# Design review: a minibinder against a bacterial PqqD family protein

The binder covers two adjoining surfaces of this bacterial PqqD family protein. One is a helical face with aromatic and aliphatic side chains. The other is a stretch of strands and loops, where exposed hydrophobic residues lie among mostly acidic neighbours.

Target sequence: MKPVIDLNAVCEKSPDVIAREIEDEILIVPLVAGIGDADDELYTLNETGQAIWQALDGRRTLNEVAALLAEEFDAPLDEVNTDVLGFTVELTGRGILVAKS

Starting binder, 94 residues: HRFGSGPYVVREDYKRRVLASALAEFLAEIFRLPFPQMSDDEVRARARAHFRRYAERLAEAGEPEGSAIIRREIPGLAEIAVEVVRELARRAAQ

Predicted complex (target, then binder):
């Protein structure tokens, strides 16, 4: 049974990926075969995903991440909440993020 | 930033695809070799040579923009390659 990820969750970057910025992009390299989809070897993030990725520190809840991003980028909180949750669910499913709580 | 849109894991532009494809090709080739026995300097040299050849192939295929992107980013790509190979070698030794 998989835990439900909601805005009270705390997530961190998986220790089984290497993520590095190159020419304003974040390139994510899985170190083990079972982290992402078997057919995908490398990942890149769109602009929204990069912002969320950089705010995830394994200490803030997704609520807190969304609040920081909404303030920093002067964006509607409800839209940021949607993106933070969707990003986290997608990347946790790929093994790129890990839920701590 | 434009919130409210997905998907979040995409290769949305040519630059991202070119960088990702170049690195993936190198890693696929190096994993066929005895990479745990290679020094970081050997991996780096192989990566730089590979990315130079990759840039040349792009130019020959009529993609000079992609060639320029790779040439500009060779140092960064090579260091990512070294880090990935080093970490996989460490895990294989455990």
């Amino acid at each position: 049974m998989k835990p439900v990820i909601d805005l009270n969750a705390v997530c961190e970057k998986s220790p089984d990926v290497i993520a590095r910025e190159i020419e304003d992009e974040i390139l994510i390299v899985p170190l083990v075969a079972g982290i992402g989809d078997a057919d995908d070897e490398l990942y890149t993030l769109n602009e929204t995903g990069q912002a969320i990725w950089q705010a995830l520190d394994g200490r803030r809840t997704l609520n807190e991440v969304a609040a920081l991003l909404a303030e920093e980028f002067d964006a509607p909180l409800d839209e940021v909440n949607t993106d933070v949750l969707g990003f986290t669910v997608e990347l946790t499913g790929r093994g790129i993020l890990v839920a701590k709580s | 930033h434009r919130f409210g849109s997905g998907p979040y894991v995409v290769r949305e532009d040519y630059k991202r695809r070119v960088l990702a494809s170049a690195l993936a090709e190198f890693l696929a080739e190096i994993f066929r070799l005895p990479f745990p026995q290679m020094s970081d300097d050997e991996v780096r040299a192989r990566a730089r040579a590979h990315f130079r050849r990759y840039a040349e192939r792009l130019a020959e295929a009529g993609e000079p923009e992609g060639s320029a992107i790779i040439r500009r980013e060779i140092p960064g790509l090579a260091e990512i390659a070294v880090e990935v190979v080093r970490e996989l070698a460490r895990r294989a030794a455990q």

The binder's N-terminal loop crosses the helical face and runs alongside target Thr44 and Asn46, while its helices 1 and 3 cover the strands. All structures and binding outcomes described here come from computation, and none has been measured. Each round mutates the best design so far, called the parent, and is judged against it.

## The N-terminal loop and the acidic rim

Round 1 makes V10G in the binder's loop, and the modelled interface improves. Like valine, Gly10 forms a main-chain hydrogen bond with target Thr44, so this pairing needs no side chain. Glycine may let the loop settle with less strain, though the contacts do not establish why it helps. V10G is carried forward.

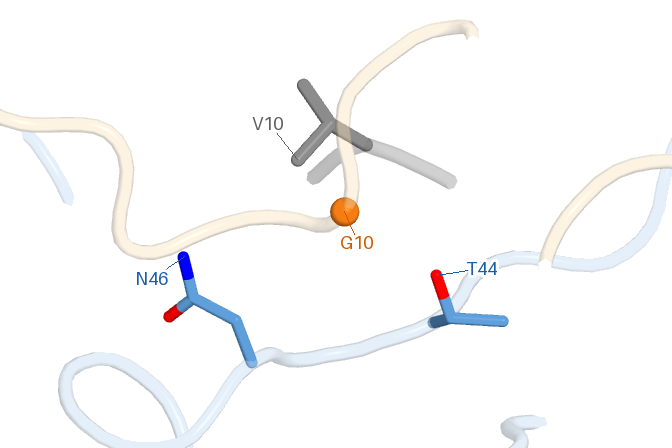
V10G beside target Thr44 and Asn46, with the old side chain in gray, the new residue in orange and target residues in blue. Throughout, dashed lines are the polar contacts of just the one model drawn; the text goes by what most predictions agree on, which may be fewer bonds.

Round 2, R72Y in helix 3, leaves the prediction about level. A salt bridge to target Glu23 gives way to tyrosine packing against the same residue, apparently an even exchange. The parent keeps Arg72.

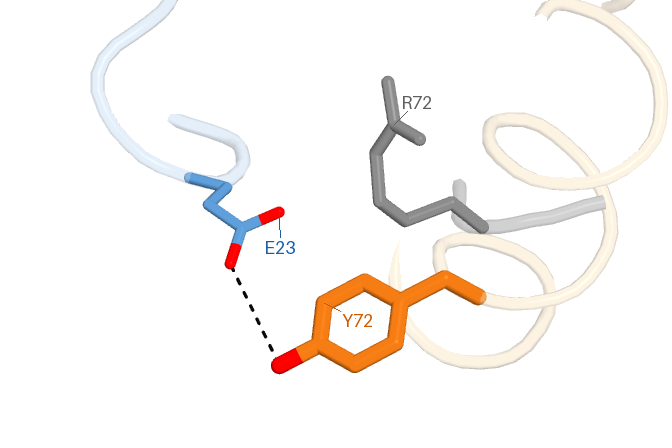
R72Y next to target Glu23.

In round 3, the loop mutation Y8E makes no clear difference in silico and is not kept. Binder Tyr8 lies against target Thr48, Asp83, Gly86 and Phe87 and pairs with the Asn46 backbone, whereas glutamate only rests against Asn46. Binder Pro7 now meets target Phe87, which may offset the missing ring.

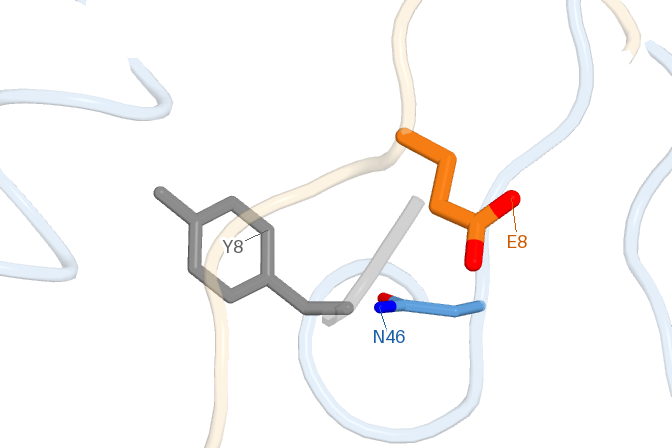
Y8E near target Asn46, with the old binder laid onto the new pose.

Round 4 combines G4R/V9L in the loop and comes out neither ahead nor behind in the prediction. The backbone hydrogen bond from binder position 4 moves from target Asp83 to Thr48, and binder Ser5 takes up Asp83. Leu9 reaches beyond target Tyr43 to Glu90, Leu91, Arg94 and Ile96. Despite this broader contact, neither mutation is retained.

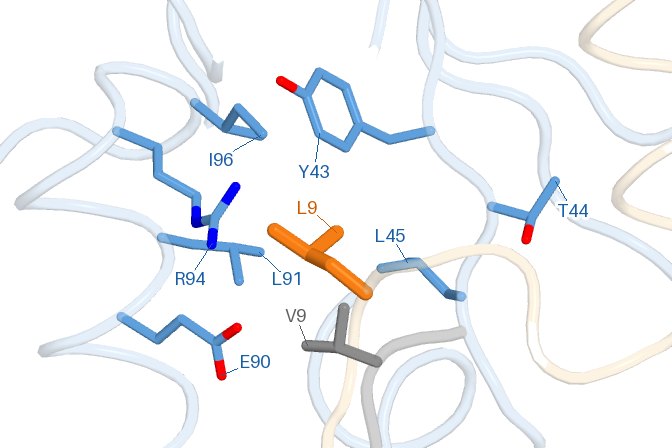
V9L among target Tyr43, Glu90, Leu91, Arg94 and Ile96.

## The two ends of the binding site

Round 5 pairs F3H/R91H, in the loop and helix 3, and the modelled interface deteriorates sharply. In the parent, Phe3 nestles among target residues including Thr48, Ile52, Leu69, Phe73 and Val80. At the other end, binder Arg91 bonds to the backbone of target Pro15 and forms a salt bridge with Asp16.

The variant cannot be placed reliably, so its contacts are unknown. Histidine is more polar than phenylalanine and lacks arginine's reach and dependable charge, so either mutation could be responsible. Both are dropped.

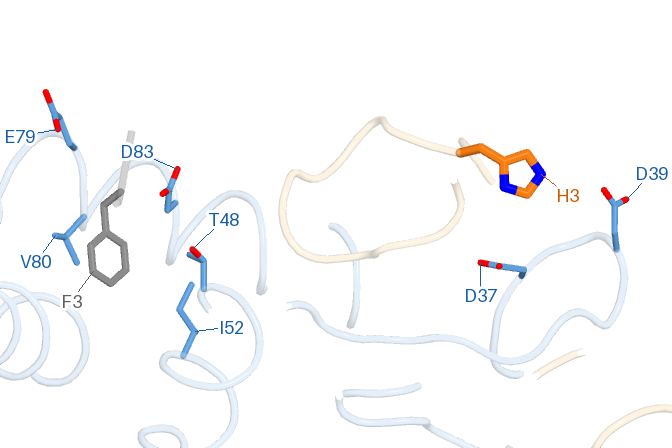
F3H laid onto the earlier design's pose, near target Thr48, Ile52, Glu79, Val80 and Asp83.

## The target's strands

L27F in helix 1, tried in round 6, performs much like the parent in silico and is set aside. Both side chains only graze target Val29. Binder Val84 and Glu87 gain contact with target Leu31, without evident benefit.

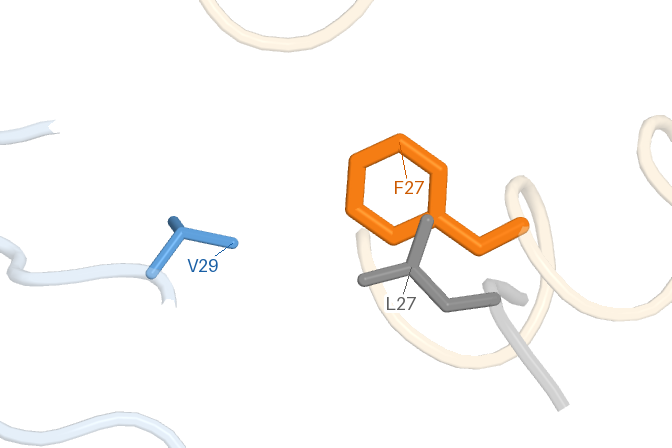
L27F near target Val29.

Round 7 introduces E73Y in helix 3, which is predicted to strengthen binding. The binder's glutamate lies against target Ile22 and Glu23, putting two negative charges close together. Tyrosine keeps that packing, reaches target Leu27 and hydrogen-bonds to Glu25, while binder Arg16 picks up target Asp40 and Leu42. Relief of repulsion is a plausible cause, and the added contacts may contribute. The parent now carries V10G/E73Y.

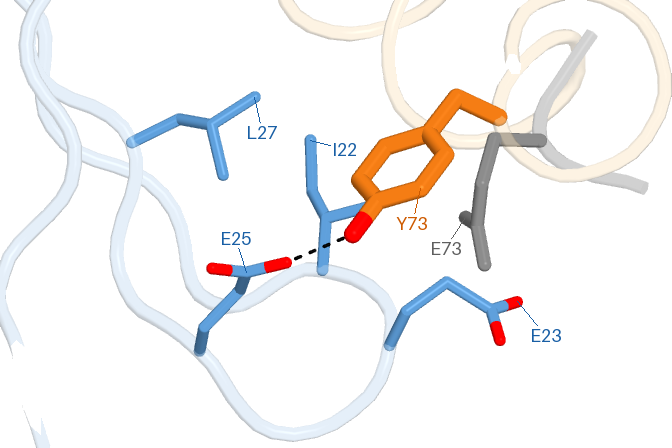
E73Y with target Ile22, Glu23, Glu25 and Leu27.

Round 8 tests V9L alone, and the calculation shows no preference. Valine at this loop position skims the surface around target Tyr43 and Leu91, while leucine settles against Leu91. As in round 4, a longer side chain brings no evident advantage, and Val9 stays.

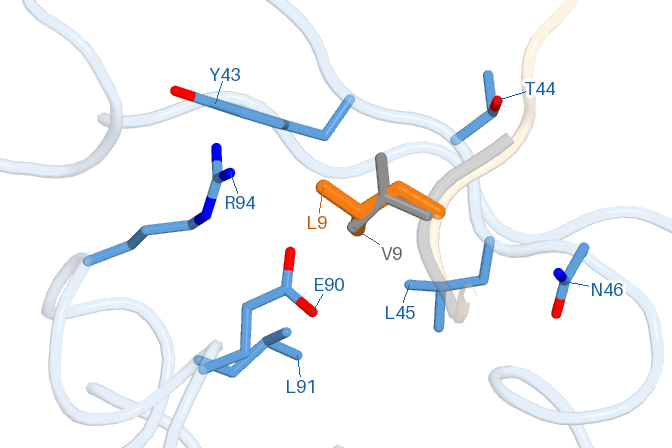
V9L near target Tyr43, Glu90, Leu91 and Arg94.

## Helices 1 and 3

With R16P in helix 1, round 9 comes out behind in the prediction. Binder Arg16 forms a salt bridge with target Asp40 and leans on Leu42, whereas proline touches Thr44 instead. Binder Phe3 and Tyr8 also lose some packing. Proline lacks the backbone NH used in helical hydrogen bonds, so in this parent it may disturb the helix and the adjoining loop. Arg16 is retained.

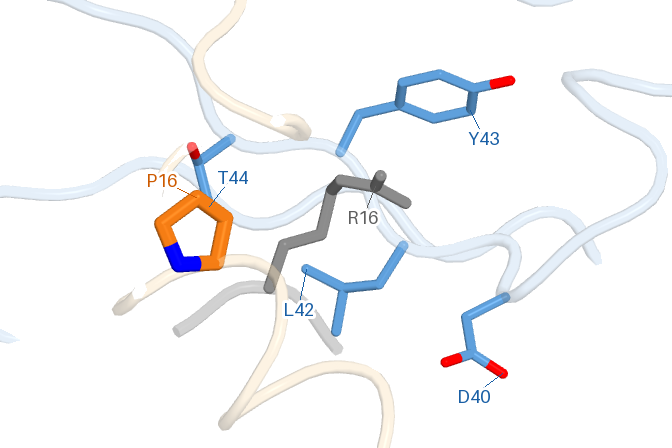
R16P beside target Asp40, Leu42, Tyr43 and Thr44.

Round 10 places F31K in helix 1, and the variant underperforms in silico. Neither residue makes a lasting contact with the target, so the effect is presumably indirect. Among other shifts, binder Tyr73 loses its hydrogen bond to target Glu25, and binder Arg16 leaves target Leu42. The parent is unchanged.

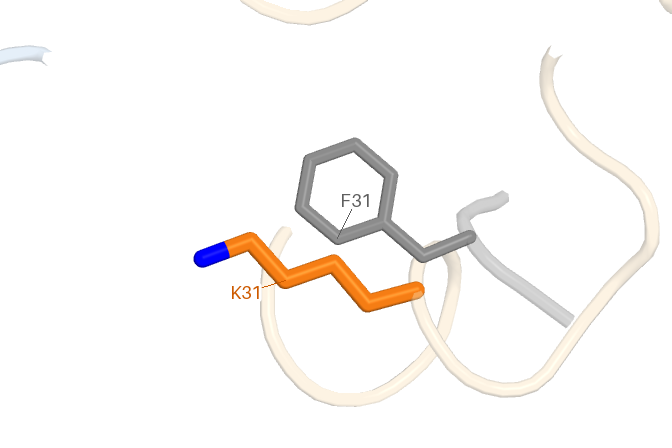
F31K, with no target residue close enough to be drawn.

R91K, the helix 3 mutation of round 11, is predicted to weaken binding. Lysine preserves the salt bridge to target Asp16 but loses the hydrogen bond to the Pro15 backbone. Further away, binder Arg72 loses its salt bridge to target Glu23. Charge alone seems insufficient at position 91, where arginine's branched tip can serve both partners. Arg91 stays.

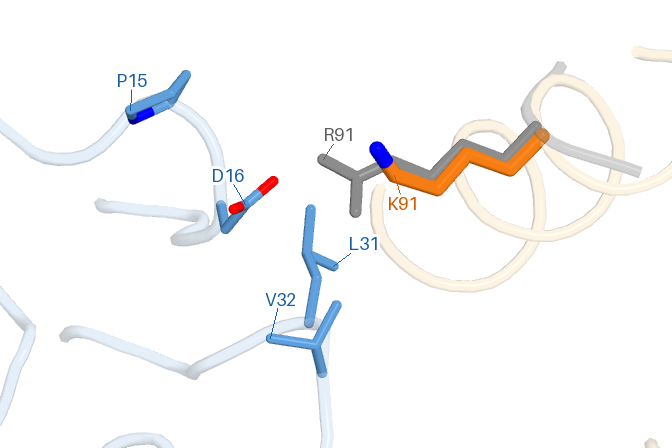
R91K with target Pro15, Asp16, Leu31 and Val32.

## The helical face and the strand margins

Round 12 joins Y8E/L77V, in the loop and helix 3, and is disfavored by the calculation. Glu8 keeps contact with target Asn46 but gives up the ring's packing on the helical face and its hydrogen bond to Asp83. Binder position 77 only brushes target Ile22 as either residue. Y8E was neutral on an earlier parent and L77V is untested alone, so the loss cannot be assigned to either. Neither is kept.

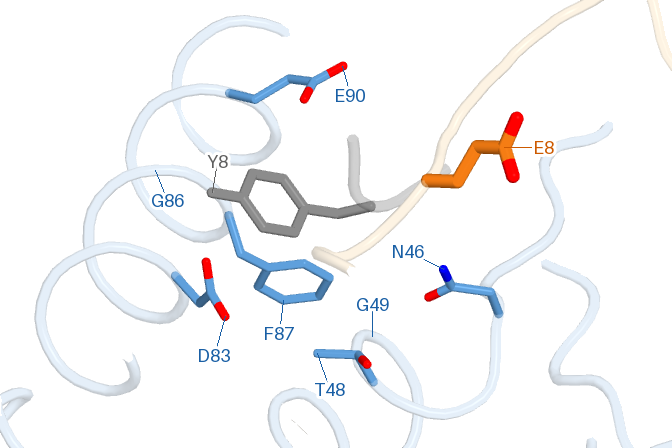
Y8E near target Asn46, Thr48, Asp83, Gly86 and Phe87.

In round 13, A24K in helix 1 has no clear effect on predicted binding. Alanine scarcely reaches target Glu41, while lysine lies along it and forms a salt bridge. The cost of desolvating and ordering the charged side chains may cancel their attraction. The parent keeps Ala24.

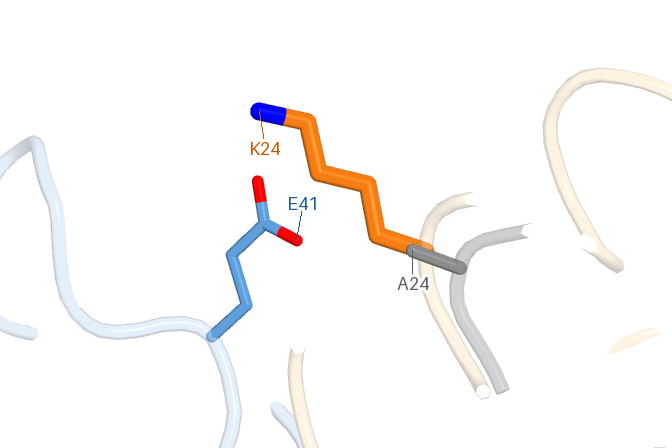
A24K next to target Glu41.

Round 14 makes R16V in helix 1 and draws level with the parent in silico, so it is not adopted. Valine gives up the salt bridge to target Asp40 but rests against Leu42 and Thr44. This suggests that losing the bridge does not by itself explain round 9.

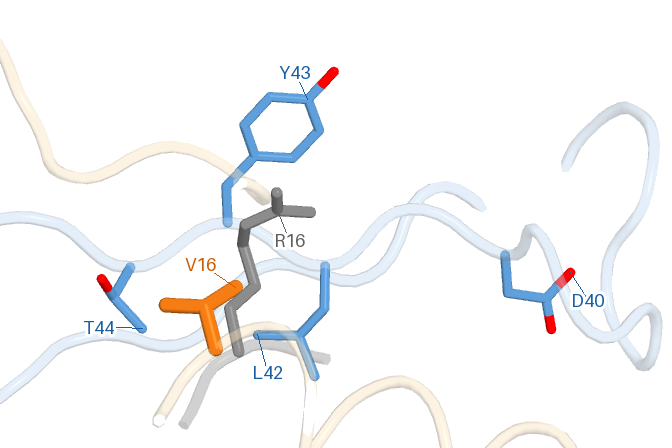
R16V beside target Asp40, Leu42, Tyr43 and Thr44.

## The patch around target Ile22 and the neighbouring loop contacts

Round 15 combines F31K/Y73A, in helices 1 and 3, and comes out ahead in the prediction. Lys31 still has no stable target contact. Ala73 touches only target Ile22, giving up the tyrosine's contacts with Glu23, Glu25 and Leu27. Binder Lys15 gains a hydrogen bond to the backbone of target Glu23, and binder Arg16 leaves target Asp40 and Leu42.

Since F31K alone underperforms on the same parent, the gain points to Y73A, at least alongside Lys31. Alanine, like tyrosine, avoids the original charge clash, and its small size may let helix 1 settle differently. Both mutations are carried forward.

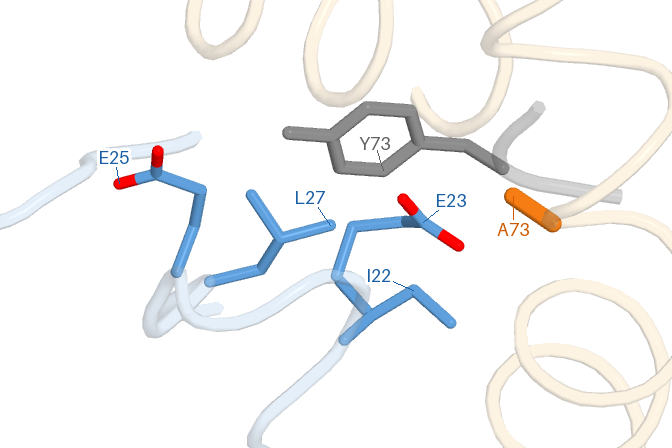
Y73A with target Ile22, Glu23, Glu25 and Leu27.

Round 16 applies R16P to this parent, and the modelled interface holds steady. Here binder Arg16 forms a salt bridge with target Glu25 and bonds to the Leu45 backbone. Proline retains only packing against Glu25 and Thr44, but binder Asp13 no longer sits near the like charge of target Glu25, which may compensate. The cost of proline appears to depend on the parent, and Arg16 stays.

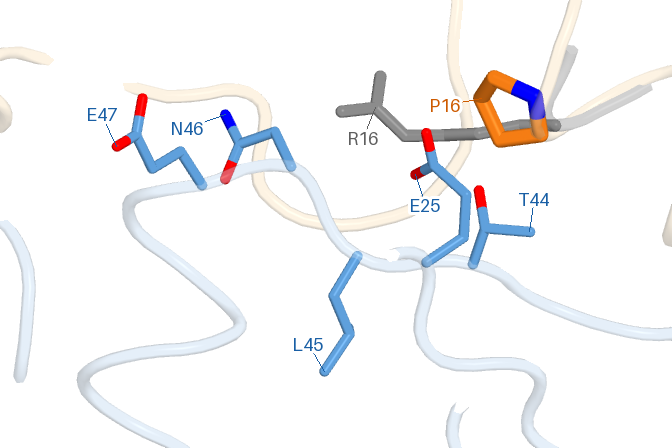
R16P near target Glu25, Thr44, Leu45 and Asn46.

The calculation is indifferent to Y8F, the loop mutation of round 17. Phenylalanine keeps the main-chain pairing with target Asn46 and the ring's packing, and adds contact with Gly49. The hydroxyl's hydrogen bond to target Asp83 therefore looks dispensable. Tyr8 remains in the parent.

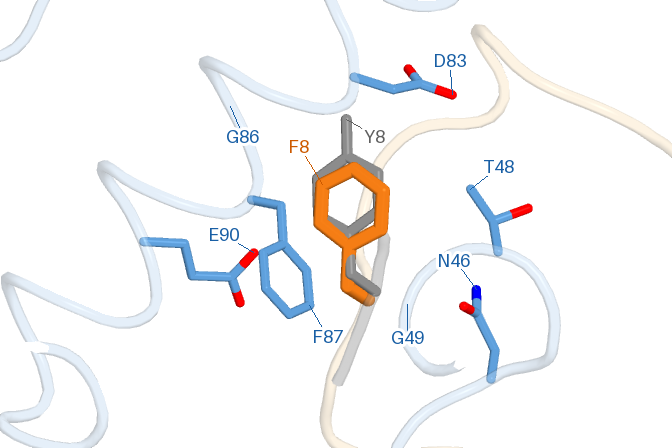
Y8F among target Asn46, Thr48, Gly49, Asp83, Gly86 and Phe87.

Round 18, I80V in helix 3, leaves predicted binding about the same and is not retained. Valine still lies against target Arg20 and Ile22, so the shorter branched side chain seems sufficient, even though binder Ala73 loses touch with target Ile22.

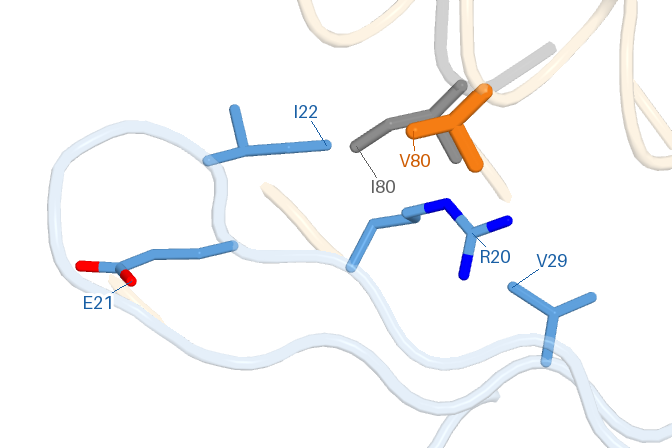
I80V near target Arg20, Glu21, Ile22 and Val29.

## The whole interface

The best design is that of round 15, which differs from the start by V10G/F31K/E73A. It outperforms the start in silico by a wide margin, and its interface is modelled with confidence.

Final sequence: HRFGSGPYVGREDYKRRVLASALAEFLAEIKRLPFPQMSDDEVRARARAHFRRYAERLAEAGEPEGSAIIRRAIPGLAEIAVEVVRELARRAAQ

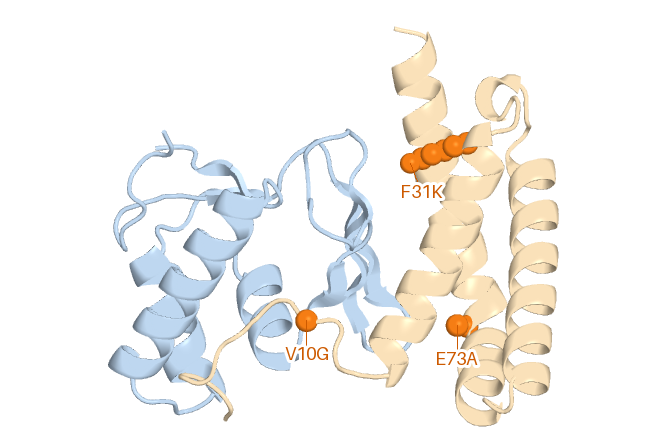
The final complex, with the target in pale blue, the binder in pale orange and the side chains that differ from the start as orange spheres.

The predictions favor a binder that holds both ends of the site. Binder Phe3 fills the hydrophobic patch around target Leu69, Phe73 and Val80, while binder Arg91 engages target Pro15 and Asp16. Lysine at 91 is disfavored, and histidine at both positions strongly so, although Phe3 is never tested alone.

Between these ends, the calculation favors glycine at binder position 10, paired through its backbone with target Thr44. At binder position 73, facing target Ile22 and Glu23, it prefers an uncharged residue to glutamate, with alanine ahead of tyrosine when Lys31 is present. Either tyrosine or phenylalanine at binder position 8 covers the helical face, and either isoleucine or valine at 80 covers the strands.

Extra bulk at binder positions 9 and 27 brings no predicted gain, nor does a salt bridge from position 24. R16P, Y8E and F31K call for caution, as each appears in a disfavored variant and is tolerated in another sequence context.